Engineer: The target is a DUF2591 domain-containing protein, or possibly one domain of it: MKTSELTGAALDWAVAKCEGYTGLHKIAGRMPHEPQLGIYPPRKEYGVMDLSELSYSTDWAQGGPIIEREGIELLCENIGVRWVAIPQKGPEWRGSTPLIAAMRCYVASKLGDEVEIPTELGGQA

The starting binder is an antibody Fv with these heavy and light chains: VH: EVQLVESGGGLIQPGGSLRLSCVVSGFDLDLDLISWIRQAPGKGLEWVSVIIGRSIIYYADSVKGRFTISRDSSQNTLYLQMNSLRAEDTAVYYCARYAKDEDAWGQGTLVTVSS VL: DIQMTQSPSPLSASVGDRVTITCQASQDIGDWLNWYQQKPGKAPKLLIHDATTLAAGVPSRFSGSGSGTDFTFTISSLQPEDIATYYCQQSFRWPFTFGGGTKVEIK

Predicted complex (target, then binder):
């Protein structure tokens, strides 16, 4: 899937992968009627994490620290519609919100212009 | 020399609020996992809350909606804001960094919730 | 939440005895289990992580075994300084949960 098209759970998963999380698997659910998807942490001390608890592209508490750490610049290109994220090196990236633009920018800096997305998250078989 | 020092404990009436502080040194708050863990007098250990790096936060069900973990990286300090305190919250509160080969704990701060 | 059931509690033994404490998880947690020692008036200390691996500086008389749901902690020859309460803790999934503790006393 093109990094420029990532959104929602697929984008949040791609960000987690860049943060060192690995493996997408079913885990015993906190929700009684559906299994949860889980990912293994970069350090075992963190515990296995529910994918549903990731919200890098929608929650400033999760995405903001990445923007600050990576030095990502943000510009409003079209009020209420489009934002541009500018990395320290490389091309700019766009999104409908500042967090989406910034997280696409971060993912591209680590994984490039295309990312393999698991079929569970809408990736192509 | 990893160090964690808790403070802010004390005596409070039910329904009151306290803020605990944990001043840390000797490790990177942005990359480490720091928890609040409590122990009621004469009882076992109970995990309360964790912050992982800067953004991922979990709470024990018994404290969700009442307690808030936060950090101030400029002061190397972790906070636990405790609201709507109950007698069951009476415990020594530890701030702890979990690491496989060398964990680190503070000495604890006592919170007593009593009429 | 994953419940951790620890036994025995309490335990009395003599210096030199082999001490065994068991811990059972309410679901399969692989090897994601820690053992802590807490001496009276002090904070806990990690002894064993990942079910079997000794933490740095921990004496070789301490050991851990098991995987899945059933875990065992052993002191091969109890020393006077080993008087403490011992806790298992699962580190598989938040919230991390502790066993109820086993207070080890000298007869």
């Amino acid at each position: 899937m093109k990094t420029s098209e990532l959104t929602g759970a697929a984008l949040d998963w791609a960000v987690a992968k860049c943060e060192g999380y690995t493996g997408l698997h079913k885990i015993a659910g906190r929700m009684p009627h559906e299994p949860q998807l889980g990912i293994y942490p970069p350090r075992k001390e963190y515990g296995v994490m529910d994918l549903s608890e990731l919200s890098y592209s929608t929650d400033w508490a999760q995405g903001g620290p990445i923007i600050e750490r990576e030095g990502i610049e943000l510009l409003c290109e079209n009020i209420g519609v489009r934002w541009v994220a500018i990395p320290q090196k490389g091309p700019e990236w766009r999104g409908s919100t500042p967090l989406i633009a910034a997280m696409r920018c971060y993912v591209a800096s680590k994984l490039g212009d295309e990312v393999e997305i698991p079929t569970e998250l809408g990736g192509q078989a | 020399e990893v160090q964690l020092v808790e403070s802010g404990g004390g005596l409070i009436q039910p329904g009151g609020s306290l803020r605990l502080s944990c001043v840390v040194s000797g490790f990177d708050l942005d990359l480490d996992l720091i928890s609040w863990i409590r122990q009621a007098p004469g009882k076992g250990l109970e995990w309360v809350s964790v912050i992982i790096g800067r953004s991922i936060i979990y709470y024990a069900d018994s404290v969700k909606g009442r307690f808030t973990i936060s950090r101030d990286s400029s002061q190397n300090t972790l906070y636990l804001q405790m609201n709507s305190l109950r007698a069951e919250d009476t415990a020594v509160y530890y701030c702890a960094r979990y690491a496989k080969d060398e964990d680190a704990w503070g000495q604890g701060t006592l919170v007593t919730v009593s009429s | 939440d994953i419940q951790m059931t620890q036994s025995p509690s309490p335990l009395s033994a003599s210096v030199g005895d082999r001490v065994t404490i068991t811990c059972q998880a309410s679901q399969d947690i692989g090897d994601w289990l820690n053992w802590y020692q807490q001496k009276p008036g002090k904070a806990p200390k990690l002894l064993i992580h990942d079910a079997t691996t000794l933490a740095a500086g921990v004496p070789s008389r301490f050991s851990g075994s098991g995987s899945g749901t059933d875990f065992t902690f052993t002191i091969s020859s109890l020393q006077p300084e080993d008087i403490a309460t011992y806790y298992c803790q699962q580190s598989f999934r938040w919230p991390f949960t502790f066993g109820g503790g086993t207070k080890v006393e000298i007869k």

Where do they meet?

Analyst: Mainly along target residues R43 to D50, a stretch of loop and helix, with numbering sequential along each chain. The heavy chain meets target R43, E45, Y46 and M49, and its CDR-H2 reaches out to E53, Q62, P65 and E68. The light chain covers target K44, G47 and V48 and the region from I27 to R30. Every structure and outcome here is a model's prediction, with no experiment behind it.

Engineer: The first round is heavy K100S. This CDR-H3 lysine rests against target E45 and hydrogen bonds to it through its backbone.

Analyst: The substitution is expected to hurt, and the variant has no reliable pose. Serine could still offer the backbone bond, so the likelier loss is the long, positive side chain beside the glutamate.

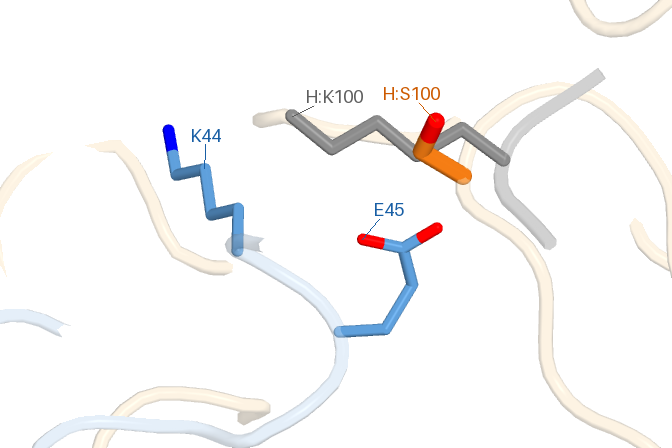
Heavy K100S near target K44 and E45, with the old side chain gray, the new one orange and target residues blue. In every panel, a dashed line is a polar contact in that particular model; the text counts only contacts that most of the models share.

Engineer: What about heavy I52Q, in CDR-H2? The isoleucine lies against target Y46.

Analyst: It is also expected to hurt, and the model cannot place the variant with confidence. A branched hydrocarbon suits the face of a tyrosine ring, whereas glutamine probably brings an amide that is costly to bury.

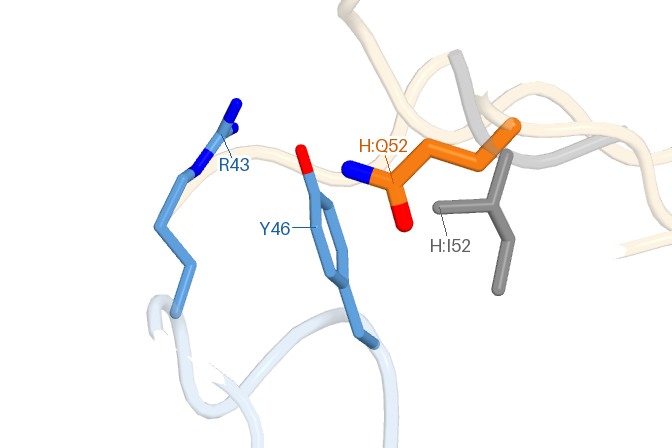
Heavy I52Q with target R43 and Y46, the variant laid onto the earlier design's pose.

Engineer: Heavy D32T changes a CDR-H1 aspartate that forms a salt bridge with target R43.

Analyst: The prediction is that it hurts. No dependable pose emerges, but threonine is neutral, so losing the charge pair is a plausible cause.

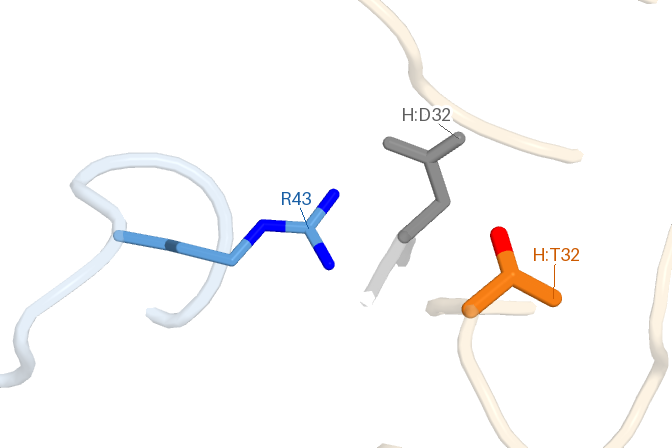
Heavy D32T beside target R43.

Engineer: Next is heavy S55G + K100S. Heavy S55 touches target Q62, and heavy K100 has its contacts with target E45.

Analyst: Together they are expected to hurt, again with an uncertain pose. Heavy K100S is unfavorable alone, so all we learn about the glycine is that it does not rescue it. The starting design remains the current lead.

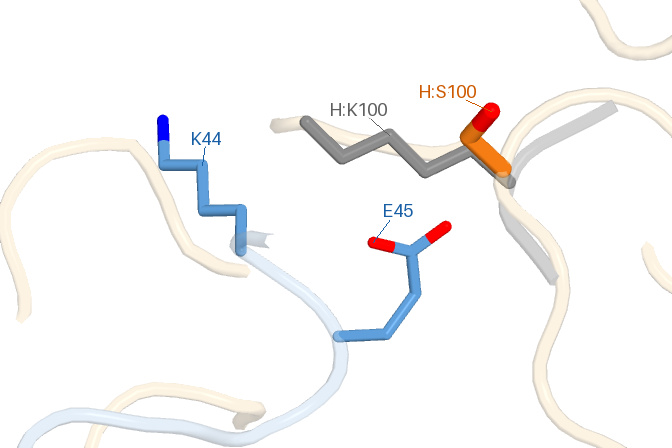
Heavy K100S with target K44 and E45, the variant laid onto the earlier design's pose.

Engineer: And heavy R54F? That CDR-H2 arginine leans on target P65 and makes a salt bridge with target E68.

Analyst: This one is expected to help, and it becomes the current lead. The phenylalanine keeps no consistent contact with the target, so the contacts do not explain the gain. Evidently the design can do without that salt bridge.

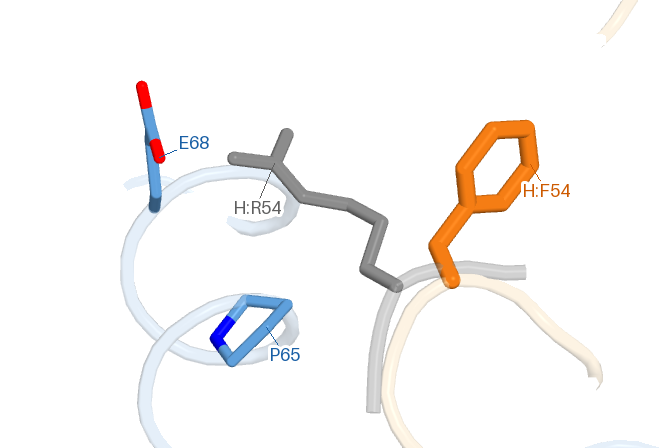
Heavy R54F with target P65 and E68.

Engineer: Light W32V is in CDR-L1. In the current lead, the tryptophan spreads across target Y40, P41, K44, G47 and V48.

Analyst: It is expected to hurt badly, leaving no trustworthy pose. Valine is hydrophobic too, but probably far too small to replace a broad ring system spanning that much of the target.

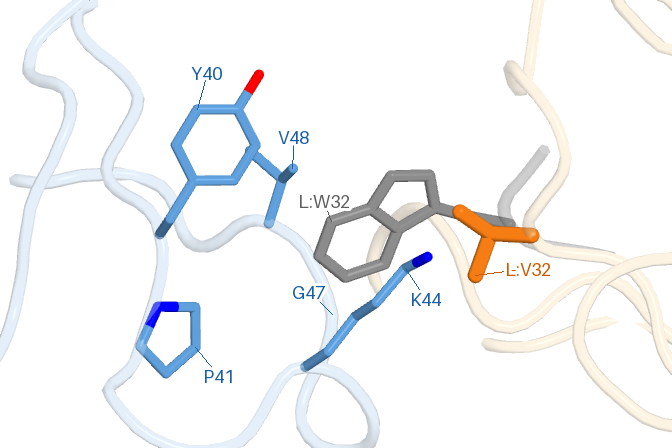
Light W32V with target Y40, P41, K44, G47 and V48.

Engineer: Now light D50Y + F96W. Light D50, in CDR-L2, sits against target K44 and forms a salt bridge with it. Light F96, in CDR-L3, covers target G47.

Analyst: The pair is expected to hurt a great deal, and the model settles on no convincing pose. Tyrosine gives up the charge that complements the lysine, while tryptophan may crowd the backbone at the glycine. Either or both could be responsible.

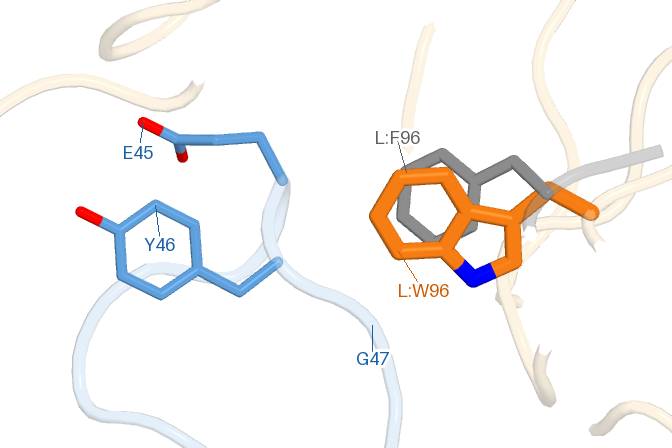
Light F96W with target E45, Y46 and G47.

Engineer: What does light F96L do alone, at that same contact with target G47?

Analyst: It too is expected to hurt severely, with no reliable placement. Glycine has no side chain, so a flat ring can lie close to its backbone, a fit that branched leucine probably cannot copy. Neither replacement at light 96 appears in a favored design, though only leucine is isolated.

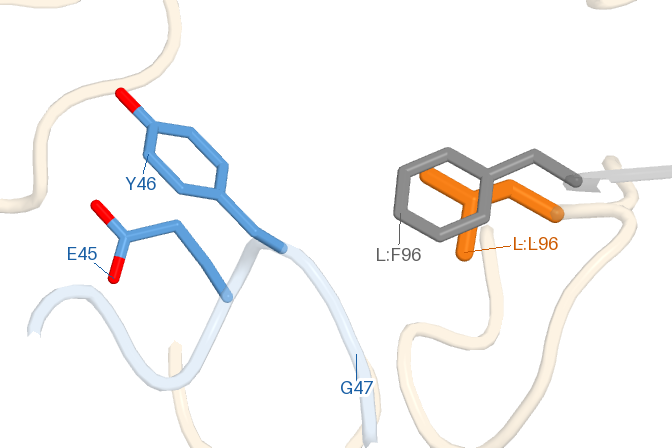
Light F96L with target E45, Y46 and G47.

Engineer: Heavy G53I adds a side chain in CDR-H2, where the glycine only grazes target Y46.

Analyst: That is expected to help greatly, and it joins heavy R54F in the current lead. The isoleucine nestles against target Y46 and M49, and neighboring heavy F54 now meets target L54, Y56 and Q62. Some contacts go: heavy I56 with target M49, heavy K100's side-on contact with target E45, and light W32 with target P41. The likely explanation is that isoleucine fills a hydrophobic gap and seats the loop so that the phenylalanine finds partners.

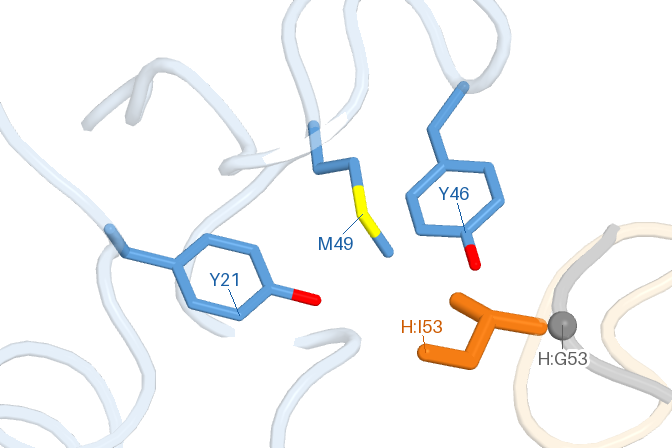
Heavy G53I with target Y21, Y46 and M49, the old binder laid onto the new pose.

Engineer: The next round is heavy K100R + light W94N. The lysine now only brushes target E45. The CDR-L3 tryptophan hydrogen bonds to target R30 through its own backbone, and also to the backbone of target Y46.

Analyst: The combination is expected to help, so both substitutions enter the current lead. Heavy R100 lies along target K44 and E45 and makes a backbone hydrogen bond to E45, although its charge sits near that of K44. Light N94 keeps both hydrogen bonds, suggesting that they do not need the large ring. Heavy I52 also gains target M49, and light F96 gains target E45. Arginine's reach or asparagine's smaller size may improve the fit, but neither can be credited alone.

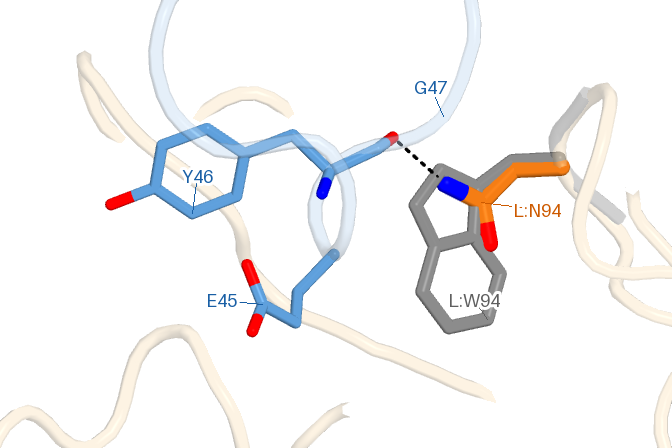
Light W94N with target E45, Y46 and G47.

Engineer: How about heavy A99N? This CDR-H3 alanine is only just in contact with target E45.

Analyst: It is expected to make little difference, and the current lead stays. The asparagine merely skims target R43 and E45, which suggests a peripheral position. Heavy R100 gains a salt bridge with target E45, but that brings no clear overall benefit.

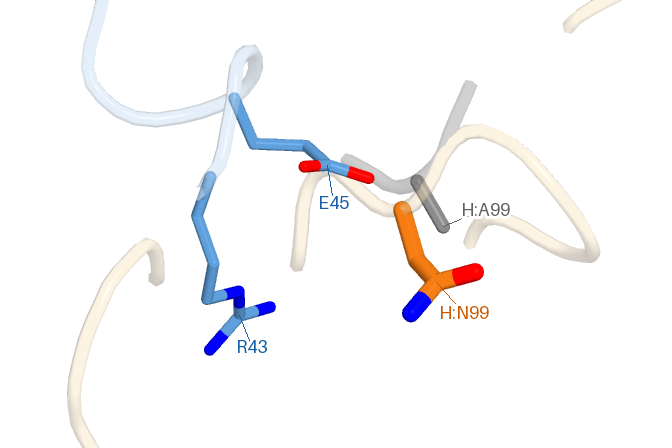
Heavy A99N near target R43 and E45.

Engineer: Heavy I56N returns to CDR-H2, where this isoleucine currently rests on target E53.

Analyst: It is expected to hurt considerably. The asparagine touches target M49 and hydrogen bonds to the backbone of target E53. New hydrogen bonds also link heavy D32 to target Y46 and heavy S55 to target D59. However, heavy F54 loses target L54, Y56 and Q62. The isoleucine may hold the loop where the phenylalanine can reach them, and the added polar bonds apparently do not compensate.

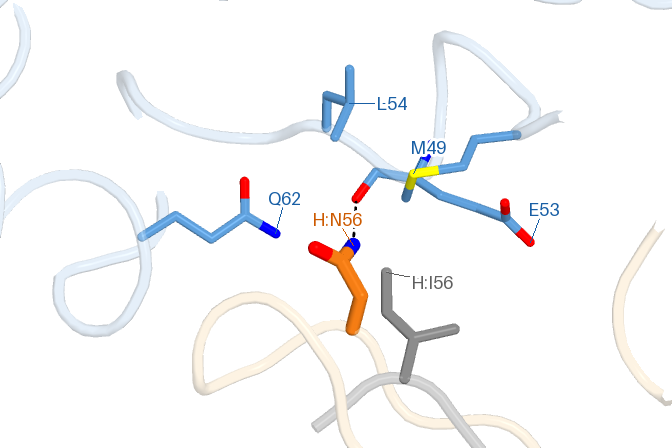
Heavy I56N with target M49, E53, L54 and Q62.

Engineer: Then heavy F54M, replacing the ring that lies against target L54, Y56 and Q62?

Analyst: Methionine is expected to hurt. It keeps target Y56 and Q62 but loses L54. Heavy L31 gains a backbone hydrogen bond to target Y46, while heavy L33 loses target E45, heavy I53 loses target M49, and heavy Y58 loses target R30. A rigid, broad ring probably fills this patch and steadies the pose better than a flexible chain does.

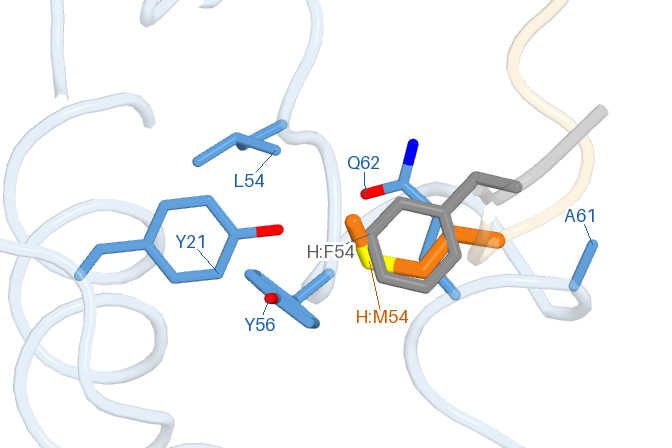
Heavy F54M with target Y21, L54, Y56, A61 and Q62.

Engineer: Heavy D30E lengthens a CDR-H1 aspartate that forms a salt bridge with target R43 in the current lead.

Analyst: It is expected neither to help nor to hurt appreciably, and it is not carried forward. Glutamate keeps the salt bridge, presumably because the flexible arginine can accommodate either length.

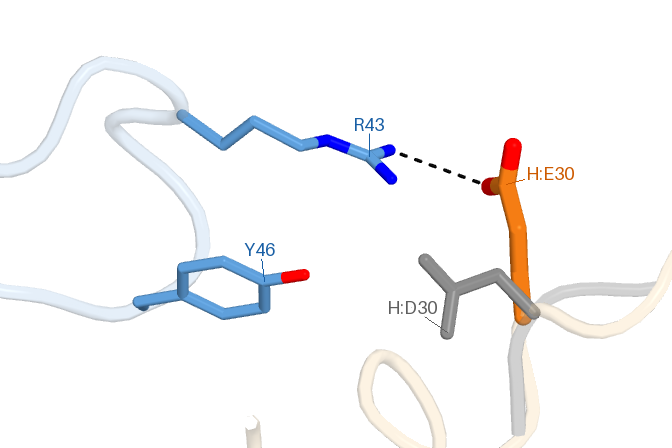
Heavy D30E with target R43 and Y46.

Engineer: Which design comes out best overall?

Analyst: The one with heavy G53I + R54F + K100R and light W94N. It is predicted to be far better than the start, with a confidently modelled interface. Its sequences are: VH: EVQLVESGGGLIQPGGSLRLSCVVSGFDLDLDLISWIRQAPGKGLEWVSVIIIFSIIYYADSVKGRFTISRDSSQNTLYLQMNSLRAEDTAVYYCARYARDEDAWGQGTLVTVSS VL: DIQMTQSPSPLSASVGDRVTITCQASQDIGDWLNWYQQKPGKAPKLLIHDATTLAAGVPSRFSGSGSGTDFTFTISSLQPEDIATYYCQQSFRNPFTFGGGTKVEIK

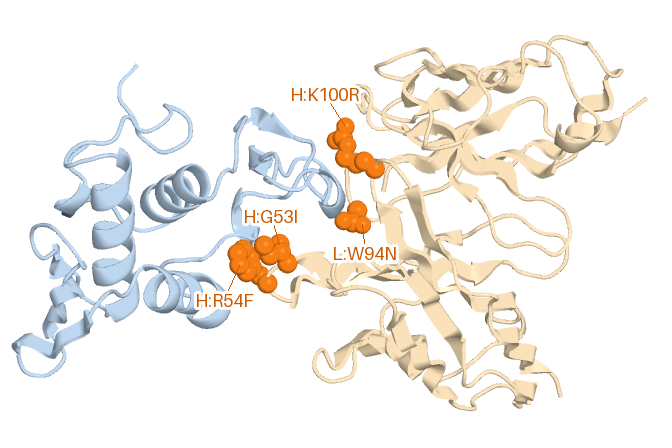
The whole final complex, with the target pale blue, the binder pale orange and the side chains that differ from the start as orange spheres.

Engineer: So what does this target want from a binder?

Analyst: The predictions favor a hydrophobic CDR-H2: isoleucines at heavy 52 and 53 against target Y46 and M49, phenylalanine at heavy 54 against target L54, Y56 and Q62, and isoleucine at heavy 56 beside target E53. On the light chain they favor the aromatic rings of W32 and F96 over the target surface around G47, while asparagine is enough for the hydrogen bonds at light 94.

Around that core, they favor a long, basic side chain at heavy 100 by target E45, and either acid at heavy 30 for target R43. Heavy D32 is worth keeping, though it ends up against target Y46. So is light D50 opposite target K44, although its role is never isolated. Heavy 99 accepts alanine or asparagine.

They argue against polar amides at heavy 52 and 56, serine at heavy 100, and smaller aliphatic side chains in place of the light-chain rings. Above all, they discourage giving up well-fitted hydrophobic contact for extra hydrogen bonds.